Scientist: The starting design is a nanobody against the eukaryotic Sm protein F. How does it sit?

The target sequence is: MAQLPLNPKPFLNGLTGKPVMIKLKWGMEYKGYLVSVDGYMNMQLANSEEFIDGTFTGNLGEILIRCNNVLYIRGVEDEDDGEDASMNT

The starting nanobody is: QVQLVESGGGLVQAGDSLRLSCAASGRNVSNMAMGWFRQAPGKERERVASITIAGGRTDYADSVKGRFTISRDNAKRTLYLQMNTLKPEDTAVYYCAAMDEDFTDYWGQGTQVTVSS

Backbone model:
């Protein structure tokens, strides 16, 4: 039980309503909107897409990812037209 | 409700081949993601190979690419792992696993593979 913080809930709450990328211990990644996080840290994604080694492999729509399968989760920027984060210059 | 039973493990010499089988029972197993994981003594369980939910595509850990092949036979409800060119570092307990469309996972009891030099 030393891999992740025992209470990552504040971090996940900050990502709710935003696009995220979730990597599973199974190897695939899922990109989608983080709709909700339940009391068991399960995460509901909307408009989800599956990726293997960065390659799109399919759409799954709405999914519920169980916390025990998660290797990591990160936010993704909702970018328009590849315009990127050179904002402060 | 899903039951997974591995077989085919054993003691082999480096360079040998071995085929693991996983008998799956339960509703709708053919629509699940399936995979093989392994755990060597004192190490964390790691992914070896998987077949994905969305596209039926296979994925392999870098350490086994080109040597191991995952396959499934839906008529027999059996998952296979063909392991060629085995190395001592492949020694581990190998687990069959399945994950349904609700992302609930199921695990077998494991089968020991030991590769001697």
């Amino acid at each position: 039980m030393a891999q992740l913080p025992l209470n990552p809930k504040p971090f996940l709450n900050g990502l709710t309503g935003k696009p995220v990328m979730i990597k599973l211990k199974w190897g695939m990644e899922y990109k989608g909107y983080l709709v909700s996080v339940d009391g068991y840290m399960n995460m509901q994604l909307a408009n989800s897409e599956e990726f293997i080694d960065g390659t799109f492999t399919g759409n799954l729509g709405e999914i519920l990812i169980r916390c025990n399968n998660v290797l990591y989760i990160r936010g993704v920027e909702d970018e328009d037209d590849g315009e990127d984060a050179s904002m402060n210059t | 409700q899903v039951q997974l039973v591995e077989s085919g493990g054993g003691l082999v010499q480096a360079g040998d081949s071995l085929r693991l089988s996983c008998a799956a029972s339960g509703r709708n197993v053919s629509n699940m993601a399936m995979g093989w994981f392994r755990q060597a003594p004192g190490k964390e369980r790691e992914r070896v190979a998987s077949i994905t939910i969305a596209g039926g595509r296979t994925d392999y850990a870098d350490s086994v690419k080109g040597r191991f092949t995952i396959s499934r036979d839906n008529a027999k409800r059996t998952l296979y792992l063909q392991m060629n060119t085995l190395k001592p570092e492949d020694t581990a307990v190998y687990y069959c696993a399945a994950m349904d469309e609700d992302f609930t996972d199921y695990w077998g009891q494991g089968t020991q593979v030991t590769v001697s030099s």

Colleague: All structures and binding effects here are computed predictions, not measurements. Numbering is sequential along each chain, not an antibody scheme.

The nanobody surrounds the target's loop residue W26 with framework F37 and R47 and CDR3 residues A97 and M99, while its S50 hydrogen-bonds to the W26 backbone. CDR2 lies against the target's I52 and T57. In CDR3, F103 covers a hydrophobic patch and D105 bonds to the target's N68.

Scientist: Take T to S at position 52, a CDR2 residue resting against the target's I52.

Colleague: Predicted affinity holds level, so the starting design stays. Serine only grazes the target's E50 and I52, which suggests that threonine's extra methyl contributes little in this pose.

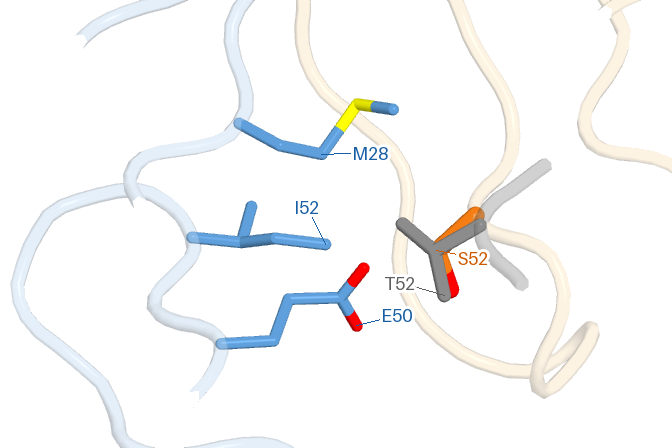
T to S at binder position 52 near the target's M28, E50 and I52, with the old side chain gray, the new one orange and target residues blue. These views use one predicted model apiece and draw its polar contacts as dashes; some don't hold up in repeat predictions, and the text doesn't count them.

Scientist: What about M to L at position 34, in CDR1? Methionine just brushes the target's W26.

Colleague: The candidate scores about the same and is not kept. Leucine is just as marginal to W26, so exchanging these hydrophobic residues probably leaves the interface undisturbed.

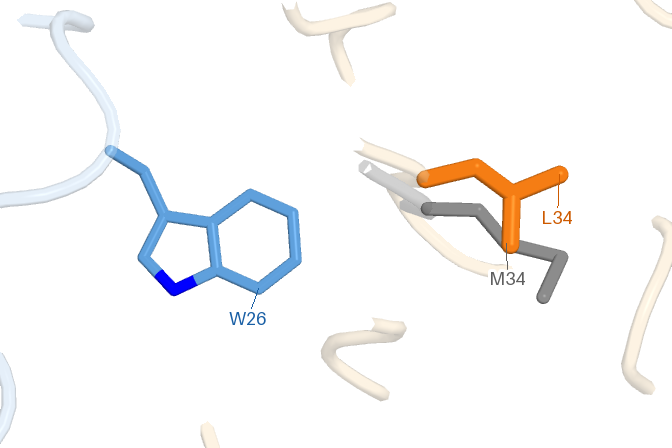
M to L at binder position 34, with the target's W26.

Scientist: And D to E at position 105, the CDR3 aspartate bonded to the target's N68?

Colleague: It ties in silico and is set aside. The longer glutamate bonds to the target's W26 instead and touches N69, while the binder's A54 gains a backbone bond to the target's E50. The gains and the loss may cancel.

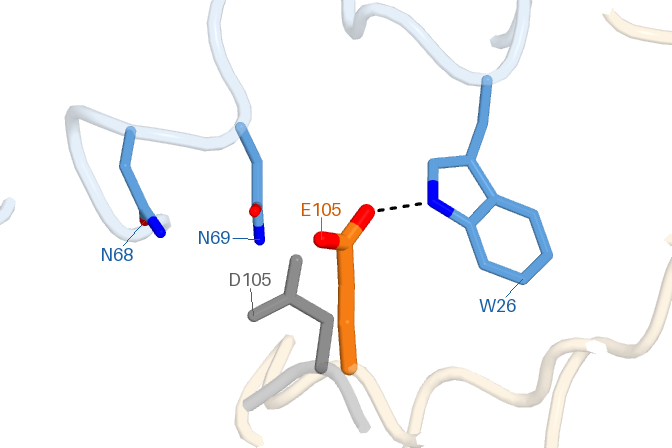
D to E at binder position 105, with the target's W26, N68 and N69.

Scientist: S to T at position 50 alters the CDR2 serine that bonds to the target's W26 backbone.

Colleague: The score is essentially unchanged, and serine stays. Threonine leans against W26 without that hydrogen bond, apparently trading a polar contact for a nonpolar one of similar worth.

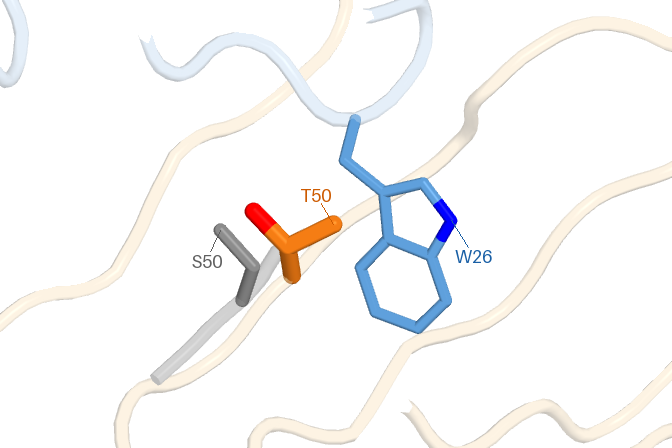
S to T at binder position 50, with the target's W26.

Scientist: How does F to V at position 103 fare? This CDR3 ring lies on the target's L24, Y30, I63 and I65, and its backbone bonds to N69.

Colleague: It underperforms in silico and is dropped. The variant cannot be placed reliably, so its contacts are unknown. Valine is probably too small to cover the hydrophobic patch that the ring spans.

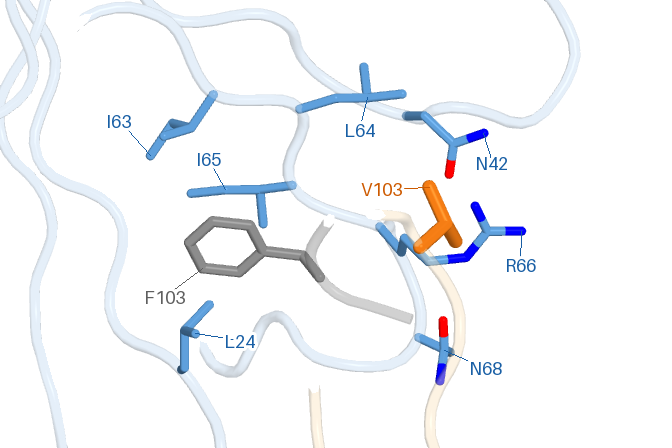
F to V at binder position 103, laid onto the earlier design's pose, with the target's L24, N42, I63, L64, I65, R66 and N68.

Scientist: Consider G to V at position 35, where glycine in CDR1 hardly reaches the target's W26.

Colleague: Predicted affinity barely moves, so glycine remains. Valine meets W26, as do the binder's D105 and W107, but the bonds from F103 to the target's N69 and from D105 to N68 disappear. Extra packing seems to be paid for in hydrogen bonds.

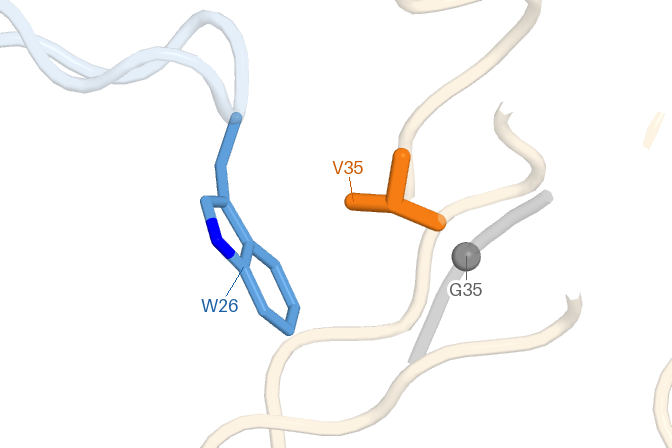
G to V at binder position 35, with the target's W26.

Scientist: What comes of D to Y at position 102? This CDR3 aspartate skims the target's L64 and R66.

Colleague: The candidate is level by the score and goes no further. Tyrosine bonds to R66 through its backbone, which needs no aromatic ring, so the larger side chain appears to add little.

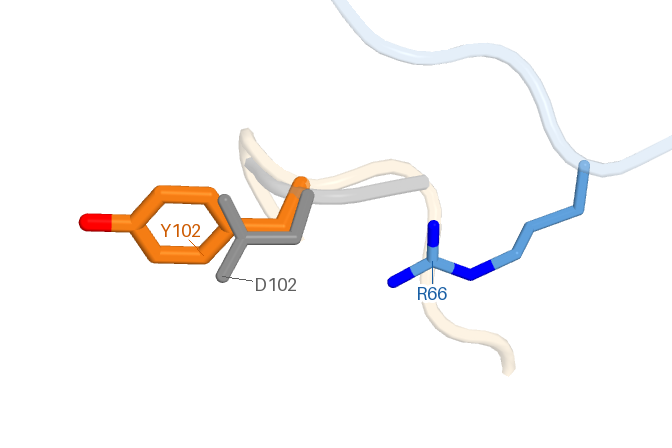
D to Y at binder position 102, with the target's R66.

Scientist: Then there is D to N at position 59, in CDR2, lying against the target's I52.

Colleague: It outperforms the starting design in silico and becomes the best design so far. Asparagine keeps the I52 contact, and the binder's T52 now meets the target's E50. A neutral amide plausibly sits more easily than a negative charge beside hydrophobic I52, on a strand that also carries acidic E50.

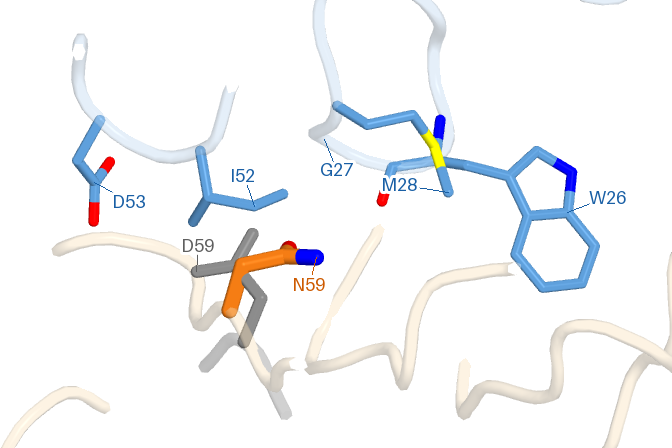
D to N at binder position 59, with the target's W26, G27, M28, I52 and D53.

Scientist: With N59 in place, what about A to S at position 54? In this design the CDR2 alanine nestles against the target's E50, G58 and L60, with a backbone bond to E50.

Colleague: It scores neither above nor below the best design so far, and alanine stays. Serine makes no consistent contact with the target. The contacts don't explain why that loss costs so little.

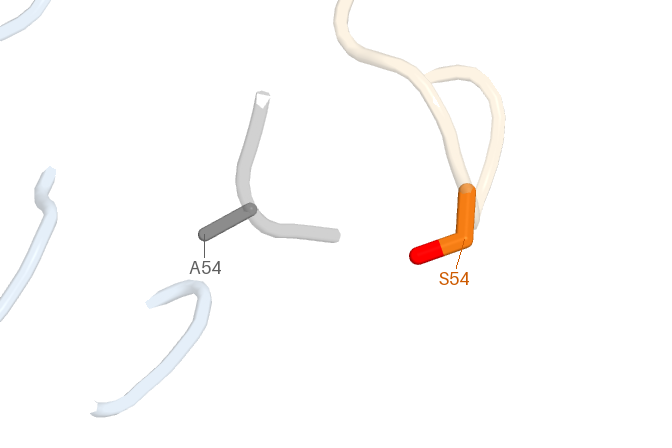
A to S at binder position 54, with the old binder laid onto the new pose and no target residue close enough to draw.

Scientist: And T to N at position 104, where the CDR3 threonine hydrogen-bonds to the target's R66?

Colleague: Predicted affinity is steady, and the mutation is not adopted. Asparagine bonds to R66 too, so either small polar residue seems to serve.

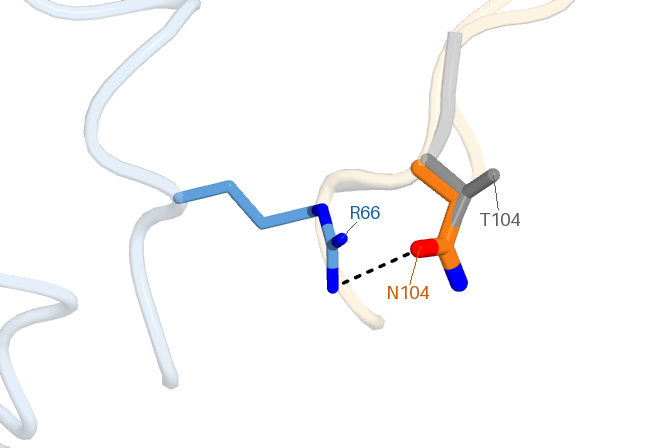
T to N at binder position 104, with the target's R66.

Scientist: One candidate combines M to V at position 99 with D to L at position 105. Methionine touches the target's L24 and W26, and the aspartate currently bonds to N69.

Colleague: Predicted affinity falls sharply, so both are discarded. No dependable binding arrangement emerges. Valine may be too short or awkwardly branched beside W26, and leucine cannot make aspartate's side-chain hydrogen bond, but their effects cannot be separated.

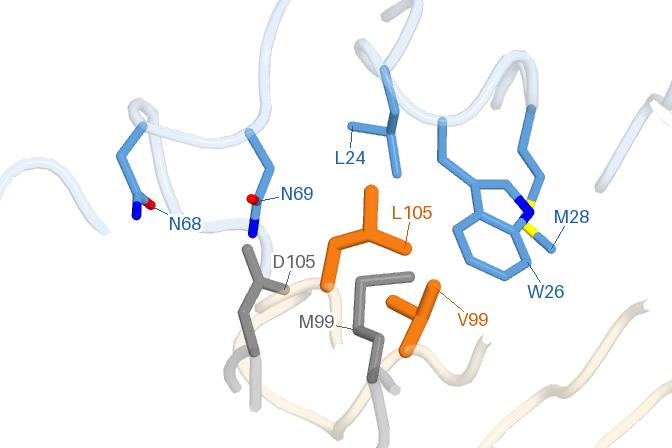
M to V at binder position 99 and D to L at position 105, with the target's L24, W26, M28, N68 and N69.

Scientist: Another pairs R to V at position 57 with M to L at position 99. The CDR2 arginine touches the target's T57, and methionine again starts against L24 and W26.

Colleague: This one is superior by the score, and both mutations enter the best design so far. Valine contacts the target's I52 as well as T57, while leucine retains W26 but not L24. The binder's I53 and G55 gain backbone bonds to the target's E50, and I53 reaches L60, though D105 loses its bond to N69. A compact hydrophobic residue at 57 may let CDR2 settle closer, but neither mutation can be credited alone.

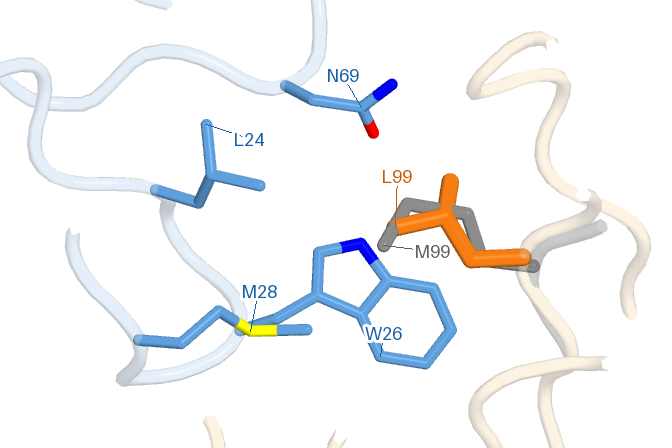
M to L at binder position 99, with the target's L24, W26, M28 and N69.

Scientist: From there, what does T to M at position 52 do? Threonine now sits among the target's M28, E50 and I52 and hydrogen-bonds to E50.

Colleague: The candidate scores far below the best design so far, and threonine stays. Methionine keeps M28 and I52 but loses E50. The binder's I53 and A54 also lose their backbone bonds to E50, and I53 leaves the target's L60. A long side chain without a hydroxyl probably pushes the loop off this strand.

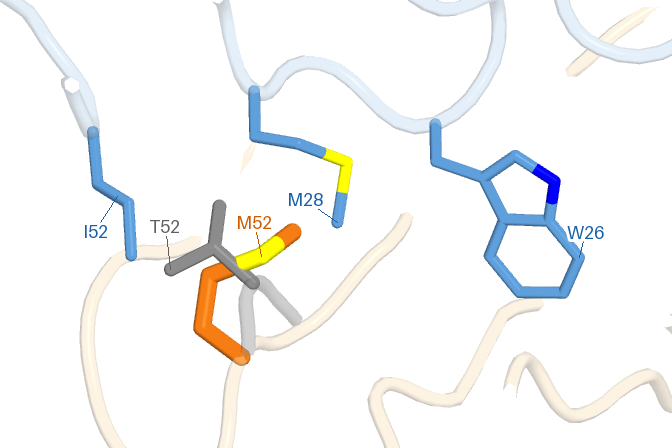
T to M at binder position 52, with the old binder laid onto the new pose and the target's W26, M28 and I52.

Scientist: Take V to Q at position 57 together with A to P at position 98. Valine lies on the target's I52 and T57, and the CDR3 alanine only grazes W26.

Colleague: The pair underperforms badly in silico and is left behind. The complex is too uncertain to read contacts from. Glutamine puts a polar group by a hydrophobic contact, and proline could distort the base of CDR3. Either or both may be responsible.

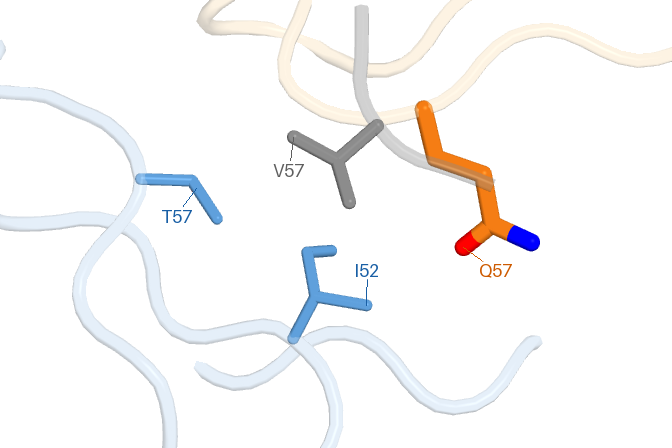
V to Q at binder position 57, with the target's I52 and T57.

Scientist: How about I to V at position 53 with F to Y at position 103? Isoleucine touches the target's L60 and bonds to E50 through its backbone. Phenylalanine still covers L24, Y30, I63 and I65.

Colleague: That candidate is far inferior by the score, so neither is kept. Tyrosine holds the patch and the backbone bond to N69, adding contact with the target's L64 and a bond to Y30. Valine has no lasting contact, however, and the binder's T52 and A54 lose their bonds to E50. That points toward a loosened CDR2, although a cost from placing a hydroxyl in the hydrophobic patch cannot be excluded.

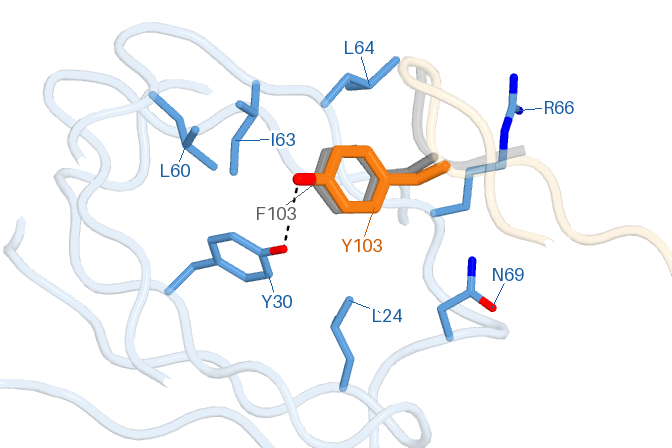
F to Y at binder position 103, with the target's L24, Y30, L60, I63, L64, R66 and N69.

Scientist: What of L to I at position 99, where leucine rests against the target's W26?

Colleague: Predicted affinity falls, and leucine remains. Isoleucine still touches W26 and also reaches the target's N69, so lost contacts don't explain it. Branching next to the backbone may fit poorly here, which would also be consistent with the valine candidate.

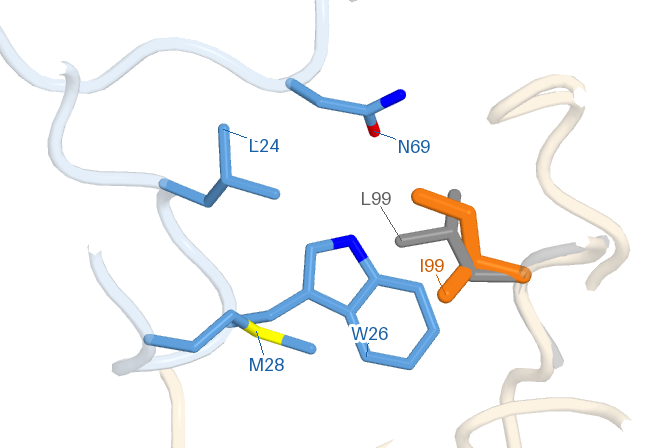
L to I at binder position 99, with the target's L24, W26, M28 and N69.

Scientist: And T to S at position 52 on this background, where threonine touches the target's M28, E50 and I52 and bonds to E50?

Colleague: It scores above the best design so far and is kept. Serine preserves the E50 bond and the M28 and I52 contacts. The binder's N59 leaves the target's I52 and bonds to the W26 backbone. The same mutation made no real difference in the starting design, so shedding the methyl may help only once CDR2 sits snugly against E50.

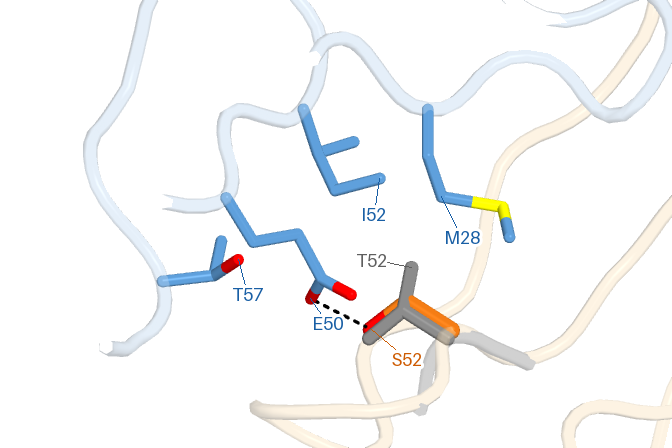
T to S at binder position 52, with the target's M28, E50, I52 and T57.

Scientist: Which design is best overall?

Colleague: That last candidate, which carries S52, V57, N59 and L99. It far outperforms the starting design in silico, and its interface is predicted with confidence.

Its sequence is: QVQLVESGGGLVQAGDSLRLSCAASGRNVSNMAMGWFRQAPGKERERVASISIAGGVTNYADSVKGRFTISRDNAKRTLYLQMNTLKPEDTAVYYCAALDEDFTDYWGQGTQVTVSS

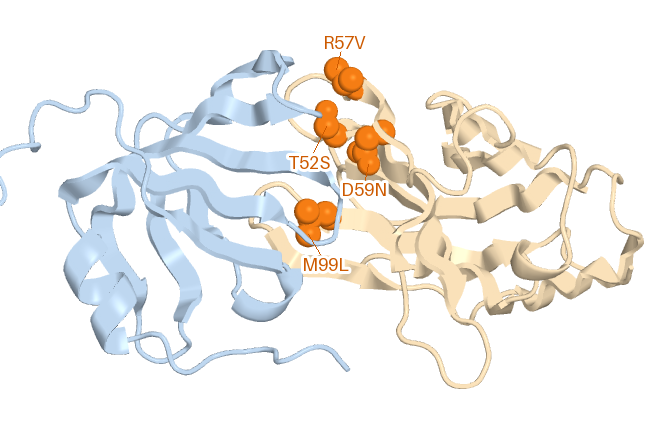
The final complex, with the target pale blue, the binder pale orange and side chains that differ from the start as orange spheres.

Scientist: So what does this target want from a binder?

Colleague: The predictions favor enclosing the target's W26 with the binder's F37, R47, A97 and L99, while S50 and N59 bond to its backbone. At 59, a neutral amide is preferred to aspartate.

They favor a close-fitting CDR2, with a small hydroxyl residue at 52 and the backbone of positions 53 to 55 bonding to the target's E50. Hydrophobic I53 and V57 meet the target's L60 and I52 respectively, though neither position is varied alone.

In CDR3, they favor phenylalanine at 103, spread over the target's L24, Y30, L60 and I63 to I65, with a polar partner for N68 or its surroundings at 105.

They disfavor a long side chain at 52, a small one at 103 and branching beside the backbone at 99. Valine at 53, glutamine at 57, proline at 98, tyrosine at 103 and leucine at 105 warrant caution, but each appears only alongside another mutation.